Nanobody mutants against a Bacillus LysR family regulator

The target is a LysR family transcriptional regulator from Bacillus, possibly just one domain of it: MTKLITFQYKVFLTVVECGSFTKAGEKLGLTQSGVSHNIAKLESELGVVLLRRNRNGLSLTDAGDAAYSANHSSCVIA

The starting nanobody, numbered sequentially along its chain, was: QVQLQESGGGLVQPGGSLRLSCAASGTGASLNAAGWYRQAPGKERELVASIFRGGPELYAESVEGRFTISRDNVKNTLYLQMNSLKPEDTAMYYCRDYNSRSWGQGTQVTVSS

Folding the sequences together gives this model.
């Protein structure tokens, strides 16, 4: 069994659950730019884009949905 | 254009095994980030397993320990080894290439005594 167990993956999950880079940063002790940097590193490592910004805010790509669906929980704001 | 063709489905008894294949062809076909989905009649399509660049694998909880996703980069082919099959695994199985956003046409898996 192989799962993504990295800090970048935890950052990704937190962003999806909170719906906000800023709120995820508050929970994780990172700036918004630190959150963004960790997401970019994860995307580079996995070879896909996981998140996109659109007119309704932040959304998952199909790859992002696949990565999130494997480990699913409620948003928890610290 | 990336084209995906699934094969290897069929009828098996509970506890049986099948190996599904998904051959990718066309410009830009790499399957570096790809997955298997399934759809049972009257239900929504659901994720079964994904594999990403560098090898990370993710599985739906319902199939973890029973199914194995793998990739052959020389043949440009994605595989799903399905062991200990149960009737609830009965579905049309689809291959998805995340970068090209392509779907295959599907292969039917039926698990019945």
């Amino acid at each position: 069994m192989t799962k993504l167990i990295t800090f970048q993956y935890k950052v990704f999950l937190t962003v999806v659950e909170c719906g906000s880079f800023t709120k995820a940063g508050e929970k994780l002790g990172l700036t918004q730019s630190g959150v963004s940097h960790n997401i970019a590193k994860l995307e580079s490592e996995l070879g896909v884009v996981l998140l996109r910004r659109n007119r309704n805010g932040l959304s998952l790509t199909d790859a992002g949905d696949a990565a999130y669906s494997a480990n699913h929980s409620s948003c928890v704001i610290a | 254009q990336v084209q995906l063709q699934e094969s290897g489905g069929g009828l098996v008894q509970p506890g049986g095994s099948l190996r599904l294949s998904c051959a990718a062809s066309g410009t830009g076909a790499s399957l570096n980030a790809a997955g298997w989905y399934r759809q049972a009649p009257g239900k929504e399509r659901e994720l079964v397993a994904s594999i990403f660049r560098g090898g990370p694998e993710l599985y739906a909880e319902s199939v973890e320990g029973r199914f194995t996703i793998s990739r052959d980069n020389v043949k440009n082919t994605l595989y799903l080894q399905m062991n200990s099959l149960k009737p609830e695994d009965t579905a049309m199985y689809y291959c998805r290439d995340y970068n090209s956003r392509s779907w295959g046409q599907g292969t039917q898996v039926t698990v019945s005594s």

All the structures and effects on binding described here were predicted by computation, and none was measured at the bench.

1. The first mutant combined S50G, L58F and Y98V. In the starting design, which served as the reference, CDR2's Ser50 grazed the target's Ala66 and Leu58 lay against Ala70, while CDR3's Tyr98 covered the target's Asp62 and Ala63. The modelled interface deteriorated, and the changes were dropped. The nanobody could no longer be placed reliably, so there were no new contacts to inspect and no way to single out a culprit.

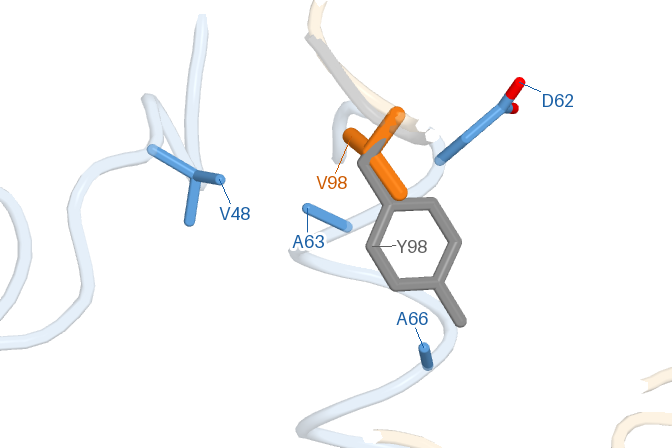
Y98V laid onto the reference pose near Val48, Asp62, Ala63 and Ala66, with the old side chain gray, the new one orange and the target's residues blue. Each close-up shows one of several predicted models, with close polar atoms joined by dashes; the text follows the consensus of the predictions, so the two can differ.

2. E57Y replaced a CDR2 glutamate that only brushed the target's Thr2. The change was predicted to be neutral and was not kept. Tyr57 found no lasting partner, which suggests that this side chain lay outside the working surface.

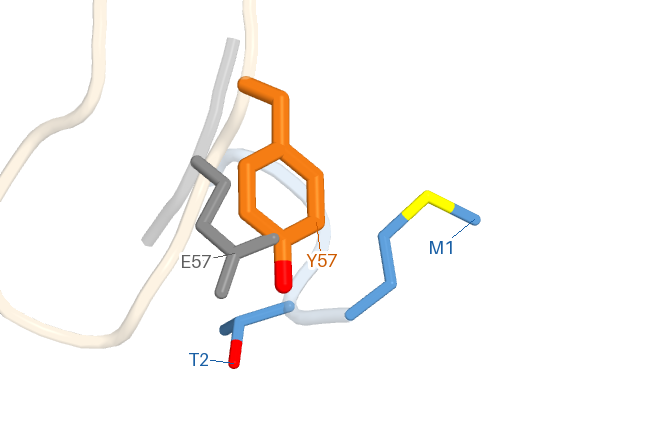
E57Y beside the target's Met1 and Thr2.

3. F52L exchanged the CDR2 ring that rested on the target's Leu46 and Val48 for a branched aliphatic side chain. This was predicted to be deleterious, and Phe52 stayed. No dependable pose emerged. Leucine is also hydrophobic, so the patch probably needs the reach or flat face of an aromatic ring.

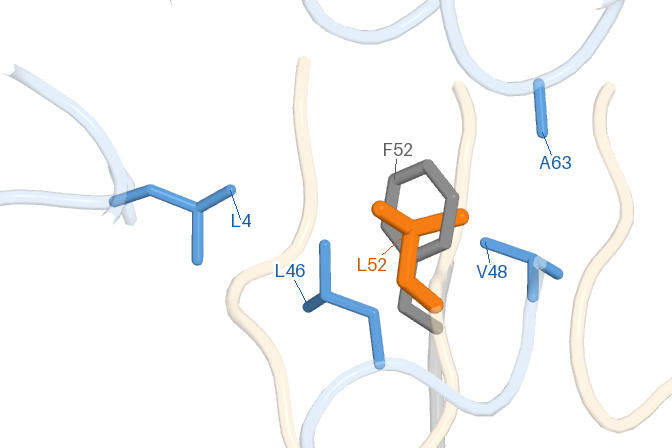
F52L laid onto the reference pose, with the target's Leu4, Leu46, Val48 and Ala63.

4. Y98H put a smaller, more polar ring in place of the tyrosine lying across the target's Asp62 and Ala63. The modelled interface deteriorated, so the reference stood. The position of the nanobody became uncertain, perhaps because histidine covers less of this helical surface than tyrosine does.

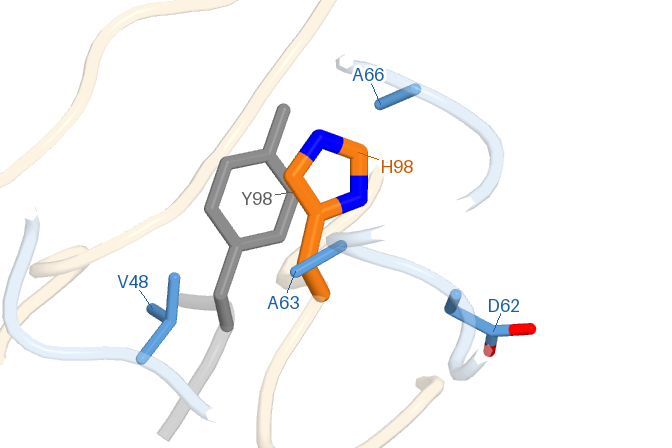
Y98H near the target's Val48, Asp62, Ala63 and Ala66.

5. P56R, E57D and N99G came together. In CDR2, Pro56 touched the target's Leu46 and Glu57 skimmed Thr2, while CDR3's Asn99 hydrogen-bonded to the backbone of the target's Gly47. The set was predicted to be deleterious and was discarded. No trustworthy complex formed. Glycine has no side chain to supply the asparagine's bond, and losing proline may have loosened CDR2, but these effects could not be separated.

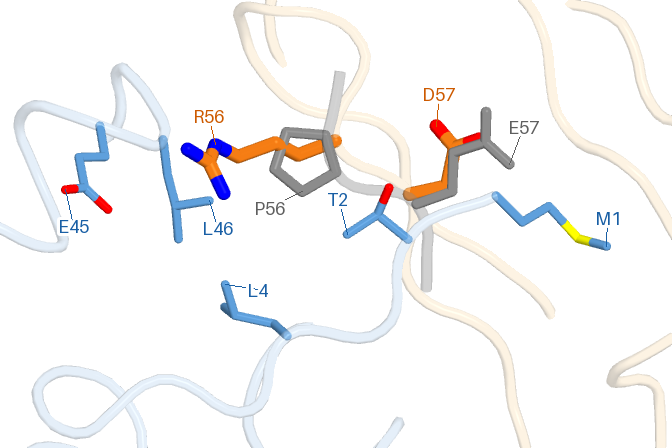
P56R and E57D with the target's Met1, Thr2, Leu4, Glu45 and Leu46.

6. Next came R53I, P56I and Y98M. CDR2's Arg53 lay along the target's Leu46 and Gly47, with a backbone-to-backbone hydrogen bond to Leu46. Pro56 also met that leucine, and Tyr98 sat on the target's Asp62 and Ala63. The modelled interface deteriorated, and none of the changes was retained. The binding pose was unresolved. Removing Tyr98 may have contributed, as every mutant lacking it so far had fared similarly.

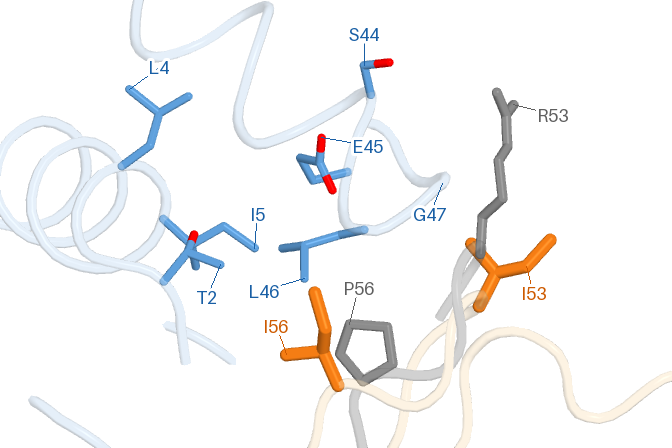
R53I and P56I near the target's Ile5 and the stretch from Ser44 to Gly47.

7. R53K, P56Y and L58I all fell in CDR2, where Arg53 held the target's Leu46 and Gly47, Pro56 touched Leu46, and Leu58 met Ala70. The modelled interface improved greatly, and this mutant became the reference. Lys53 and Ile58 preserved their predecessors' contacts, including the backbone bond at position 53. Tyr56 spread across the target's Ile5, Glu45 and Leu46 and hydrogen-bonded to Glu45. A ring with a polar tip suits such a mix of greasy and acidic residues, making it the likeliest contributor, although it was not tested alone.

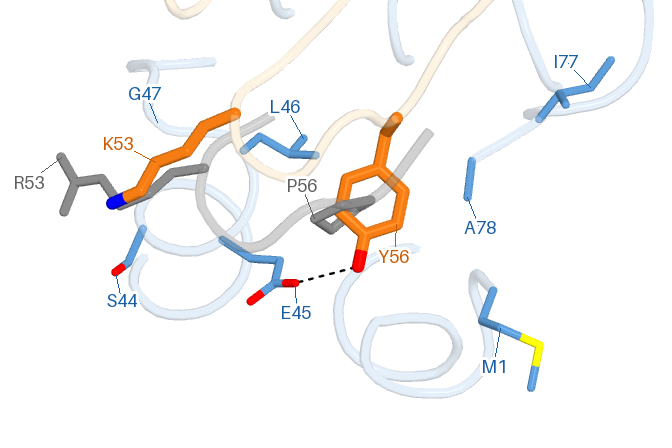
R53K and P56Y with target residues including Met1, Glu45, Leu46 and Gly47.

8. This mutant carried K53R, Y56V and E57A. Lys53 lay against the target's Leu46 and Gly47, Tyr56 engaged Ile5, Glu45 and Leu46, and Glu57 lightly touched the target's tail from Val76 to Ala78. The combination was predicted to be deleterious and was rejected. Arg53 kept the lysine's contacts and added a hydrogen bond to the backbone of the target's Ser44, but neither Val56 nor Ala57 held on to the target. Valine was probably too short to stand in for the ring.

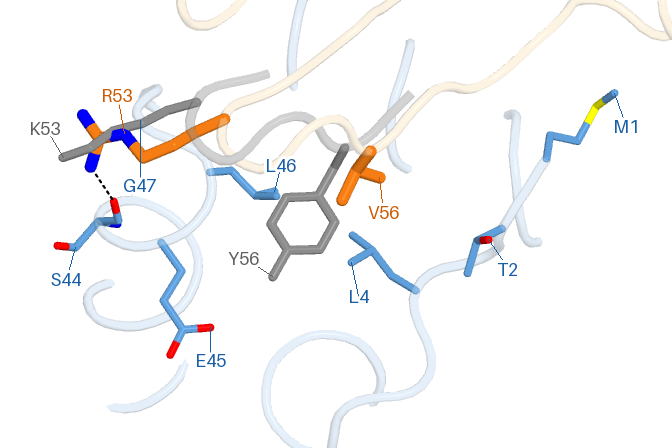
K53R and Y56V near the target's Met1, Thr2, Leu4 and Ser44 to Gly47.

9. A34M enlarged a CDR1 residue that had no regular contact with the target. The modelled interface was essentially unchanged, and the reference kept its alanine. Met34 did not engage the target either, so the extra bulk apparently had nothing to bind.

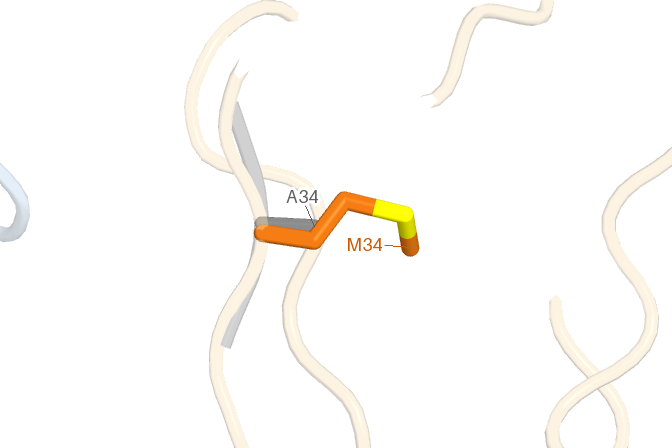
A34M, with no target residue close enough to be drawn.

10. E57K, I58L and Y59K altered three consecutive CDR2 positions. Glu57 skirted the target's Val76, Ile77 and Ala78, Ile58 rested on Ala70, and Tyr59 had no persistent partner. Together they were predicted to be deleterious, and all were left behind. Lys57 still brushed the tail, Leu58 reached the target's Ala67 as well as Ala70, and Lys59 stayed unengaged. These contacts do not explain the decline.

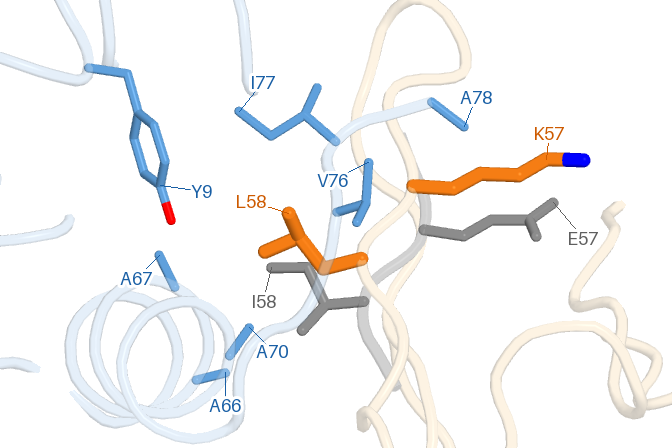
I58L and E57K with target residues including Ala67, Ala70, Val76 and Ile77.

11. R101E reversed the charge of a CDR3 residue that sat close to the target's Arg52, which is also positive. The change was predicted to be beneficial and was carried into a new reference. Glu101 formed a salt bridge with that arginine, and elsewhere the binder's Glu57 gained a backbone-to-backbone hydrogen bond with the target's Ala78. As this was a lone change, the credit belongs to it, most plausibly for turning repulsion into attraction.

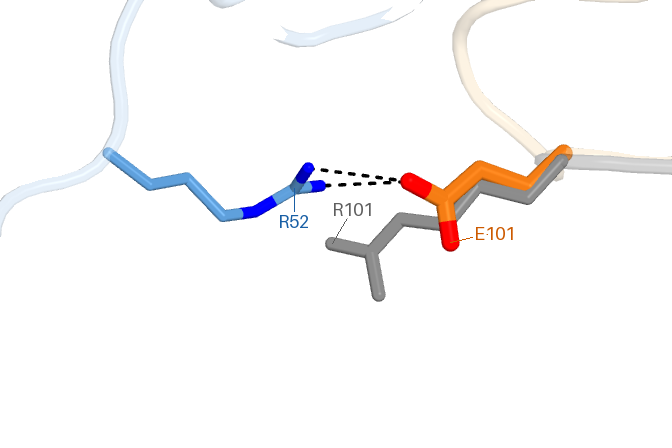
R101E and the target's Arg52.

12. K53R, Y56V and I58L were applied together. Lys53 still met the target's Leu46 and Gly47. Tyr56 now touched Leu4, Glu45 and Leu46, with its hydrogen bond to Glu45, and Ile58 contacted Ala70, Cys75 and Ile77. The modelled interface deteriorated, leaving the reference as it was. Arg53 again bonded to the backbone of the target's Ser44, but Val56 retained only Leu46 and Leu58 only Ala70. The backbone bond between the binder's Glu57 and the target's Ala78 also vanished. CDR2 seems to have given up more than the arginine could restore.

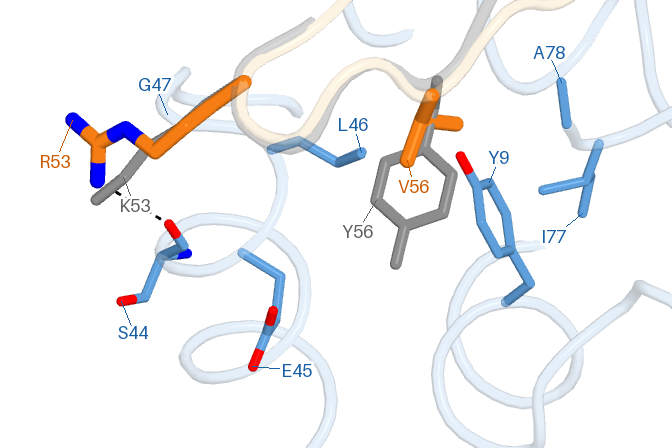
Y56V and K53R with the target's Tyr9, Ser44 to Gly47, Ile77 and Ala78.

13. R96F, Y98M and N99L made CDR3 more hydrophobic. Arg96 formed a salt bridge with the target's Asp62, Tyr98 covered Asp62 and Ala63, and Asn99 bonded to the backbone of Gly47. The set was predicted to be strongly deleterious and was not adopted. No credible pose remained. Phenylalanine cannot pair with an acid, nor can a leucine side chain donate a hydrogen bond, so these losses probably compounded the removal of Tyr98.

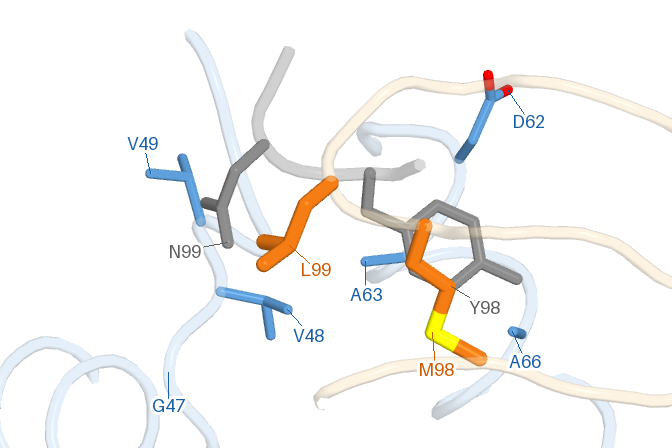
Y98M and N99L near the target's Gly47 to Val49, Asp62, Ala63 and Ala66.

14. F52L, G54S and Y59V were combined in CDR2. Phe52 lay on the target's Leu46 and Val48, Gly54 just reached Glu45, and the backbone of Tyr59 now hydrogen-bonded to that of the target's Val76. The modelled interface deteriorated sharply, and the mutant was set aside. Its placement on the target was unreliable. F52L had already unsettled the pose by itself, making it the leading suspect, though the other changes may have added to the damage.

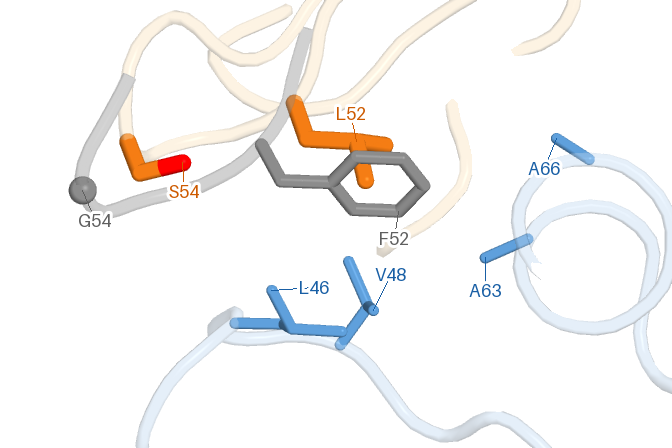
F52L and G54S with the target's Leu46, Val48, Ala63 and Ala66.

15. This mutant brought in N32I, S50T and F52Y. CDR1's Asn32 made glancing contact with the target's Leu46, as Ser50 did with Ala66, while Phe52 rested on Leu46 and Val48. The modelled interface improved, and all three changes entered the reference. Ile32 settled against the target's Gly47, and Thr50 against Ala66. Tyr52 kept the ring's contacts and added hydrogen bonds to the backbone of the target's Ala63 and Ala67. Small target residues leave the main chain accessible, which may explain why slightly larger side chains and an added hydroxyl fitted. The individual contributions were not isolated.

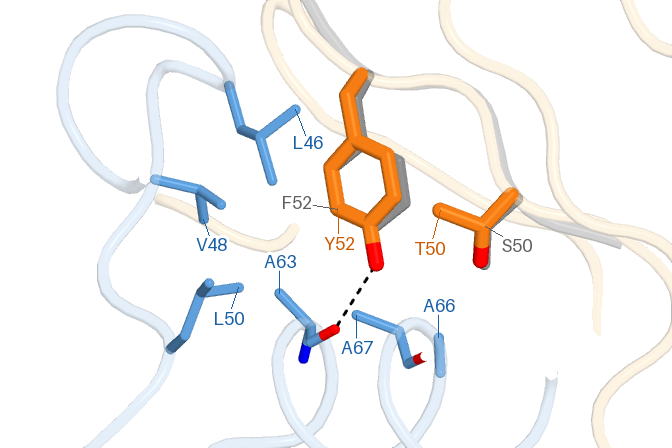
F52Y and S50T among the target's Leu46, Val48, Leu50, Ala63, Ala66 and Ala67.

16. Y52F, K53R and I58L restored three starting residues. Tyr52 touched the target's Leu46 and Val48 and bonded to the backbone of Ala63 and Ala67, Lys53 held Leu46 and Gly47, and Ile58 met Ala70. The reversions were predicted to be deleterious and were not kept. Phe52 retained the hydrophobic contacts but lost the hydrogen bonds, while Arg53 gained the target's Ser44 backbone and Leu58 gained Ala67. The missing hydroxyl is a plausible cause, although the other reversions had also appeared in earlier unfavorable mutants.

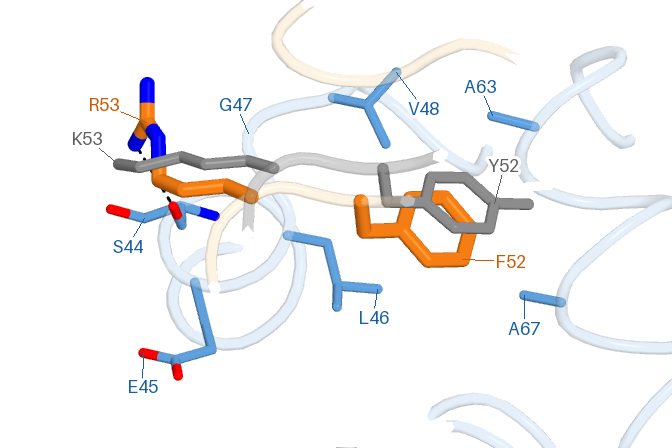
Y52F and K53R with the target's Ser44 to Val48, Ala63 and Ala67.

17. A33H placed a ring where a CDR1 alanine sat against the target's Val48. The change was predicted to be highly deleterious, so Ala33 remained. The nanobody no longer settled into a convincing pose. Most likely, a space that suited a methyl group could not accommodate a bulkier, polar histidine.

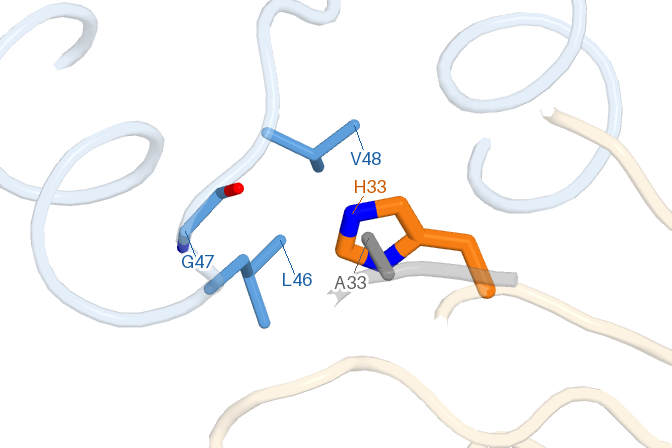
A33H beside the target's Leu46, Gly47 and Val48.

18. Y56R replaced the CDR2 tyrosine that now contacted the target's Met1, Ile5, Glu45 and Leu46 and hydrogen-bonded to Glu45. The modelled interface deteriorated, and the tyrosine was retained. Arg56 formed no salt bridge with the target's Glu45, lying against Thr2 and Leu4 instead. This lone change supports the value of Tyr56, whose ring probably fits the largely hydrophobic surface better than a flexible, charged chain.

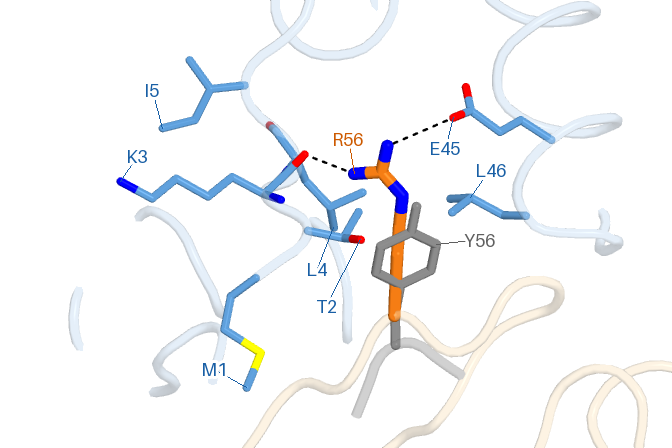
Y56R near the target's Met1 to Ile5, Glu45 and Leu46.

The best design overall was mutant 15, which carried N32I, S50T, F52Y, R53K, P56Y, L58I and R101E. Its modelled interface was confidently predicted and far better than that of the start. Its sequence was: QVQLQESGGGLVQPGGSLRLSCAASGTGASLIAAGWYRQAPGKERELVATIYKGGYEIYAESVEGRFTISRDNVKNTLYLQMNSLKPEDTAMYYCRDYNSESWGQGTQVTVSS

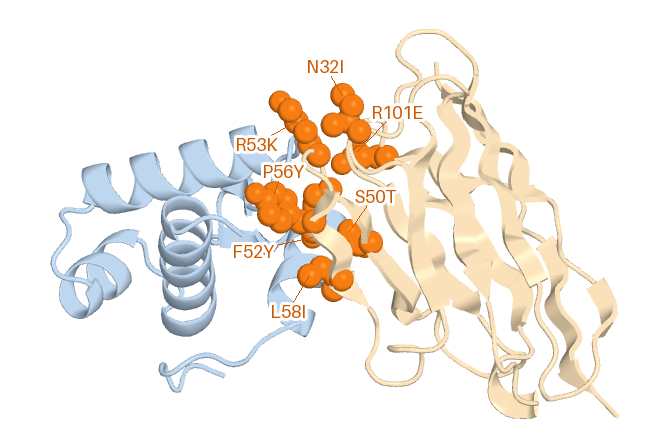
The final complex, with the target pale blue, the binder pale orange and the side chains that differ from the start as orange spheres.

The predictions favor a binder that surrounds the target's Glu45 to Val48 and the helix face from Asp62 to Ala70. In CDR2, they favor tyrosine at position 52, to cover the target's Leu46 and Val48 and bond to the helix backbone, and at position 56, to cover Leu46 and the N-terminus and bond to Glu45. Lys53 supplies a backbone bond to the target's Leu46. The binder's Ile32, Leu47, Thr50 and Ile58 provide modest nonpolar surfaces against the target's Gly47, Ala66 and Ala70, though none was tested alone. Position 33 appears to need a small side chain.

In CDR3, the predictions favor complementary charges, with Arg96 facing the target's Asp62 and Glu101 facing its Arg52. They also favor keeping Tyr98 over the target's Asp62 and Ala63, and Asn99 as a hydrogen-bond donor to Gly47. Enlarging positions 34 or 57 offered no predicted gain. The changes to avoid, by these predictions, are added bulk at 33, nonaromatic residues at 52 or 56, loss of Tyr98, a positive charge at 101, and wholesale replacement of CDR3's polar contacts with hydrophobic side chains.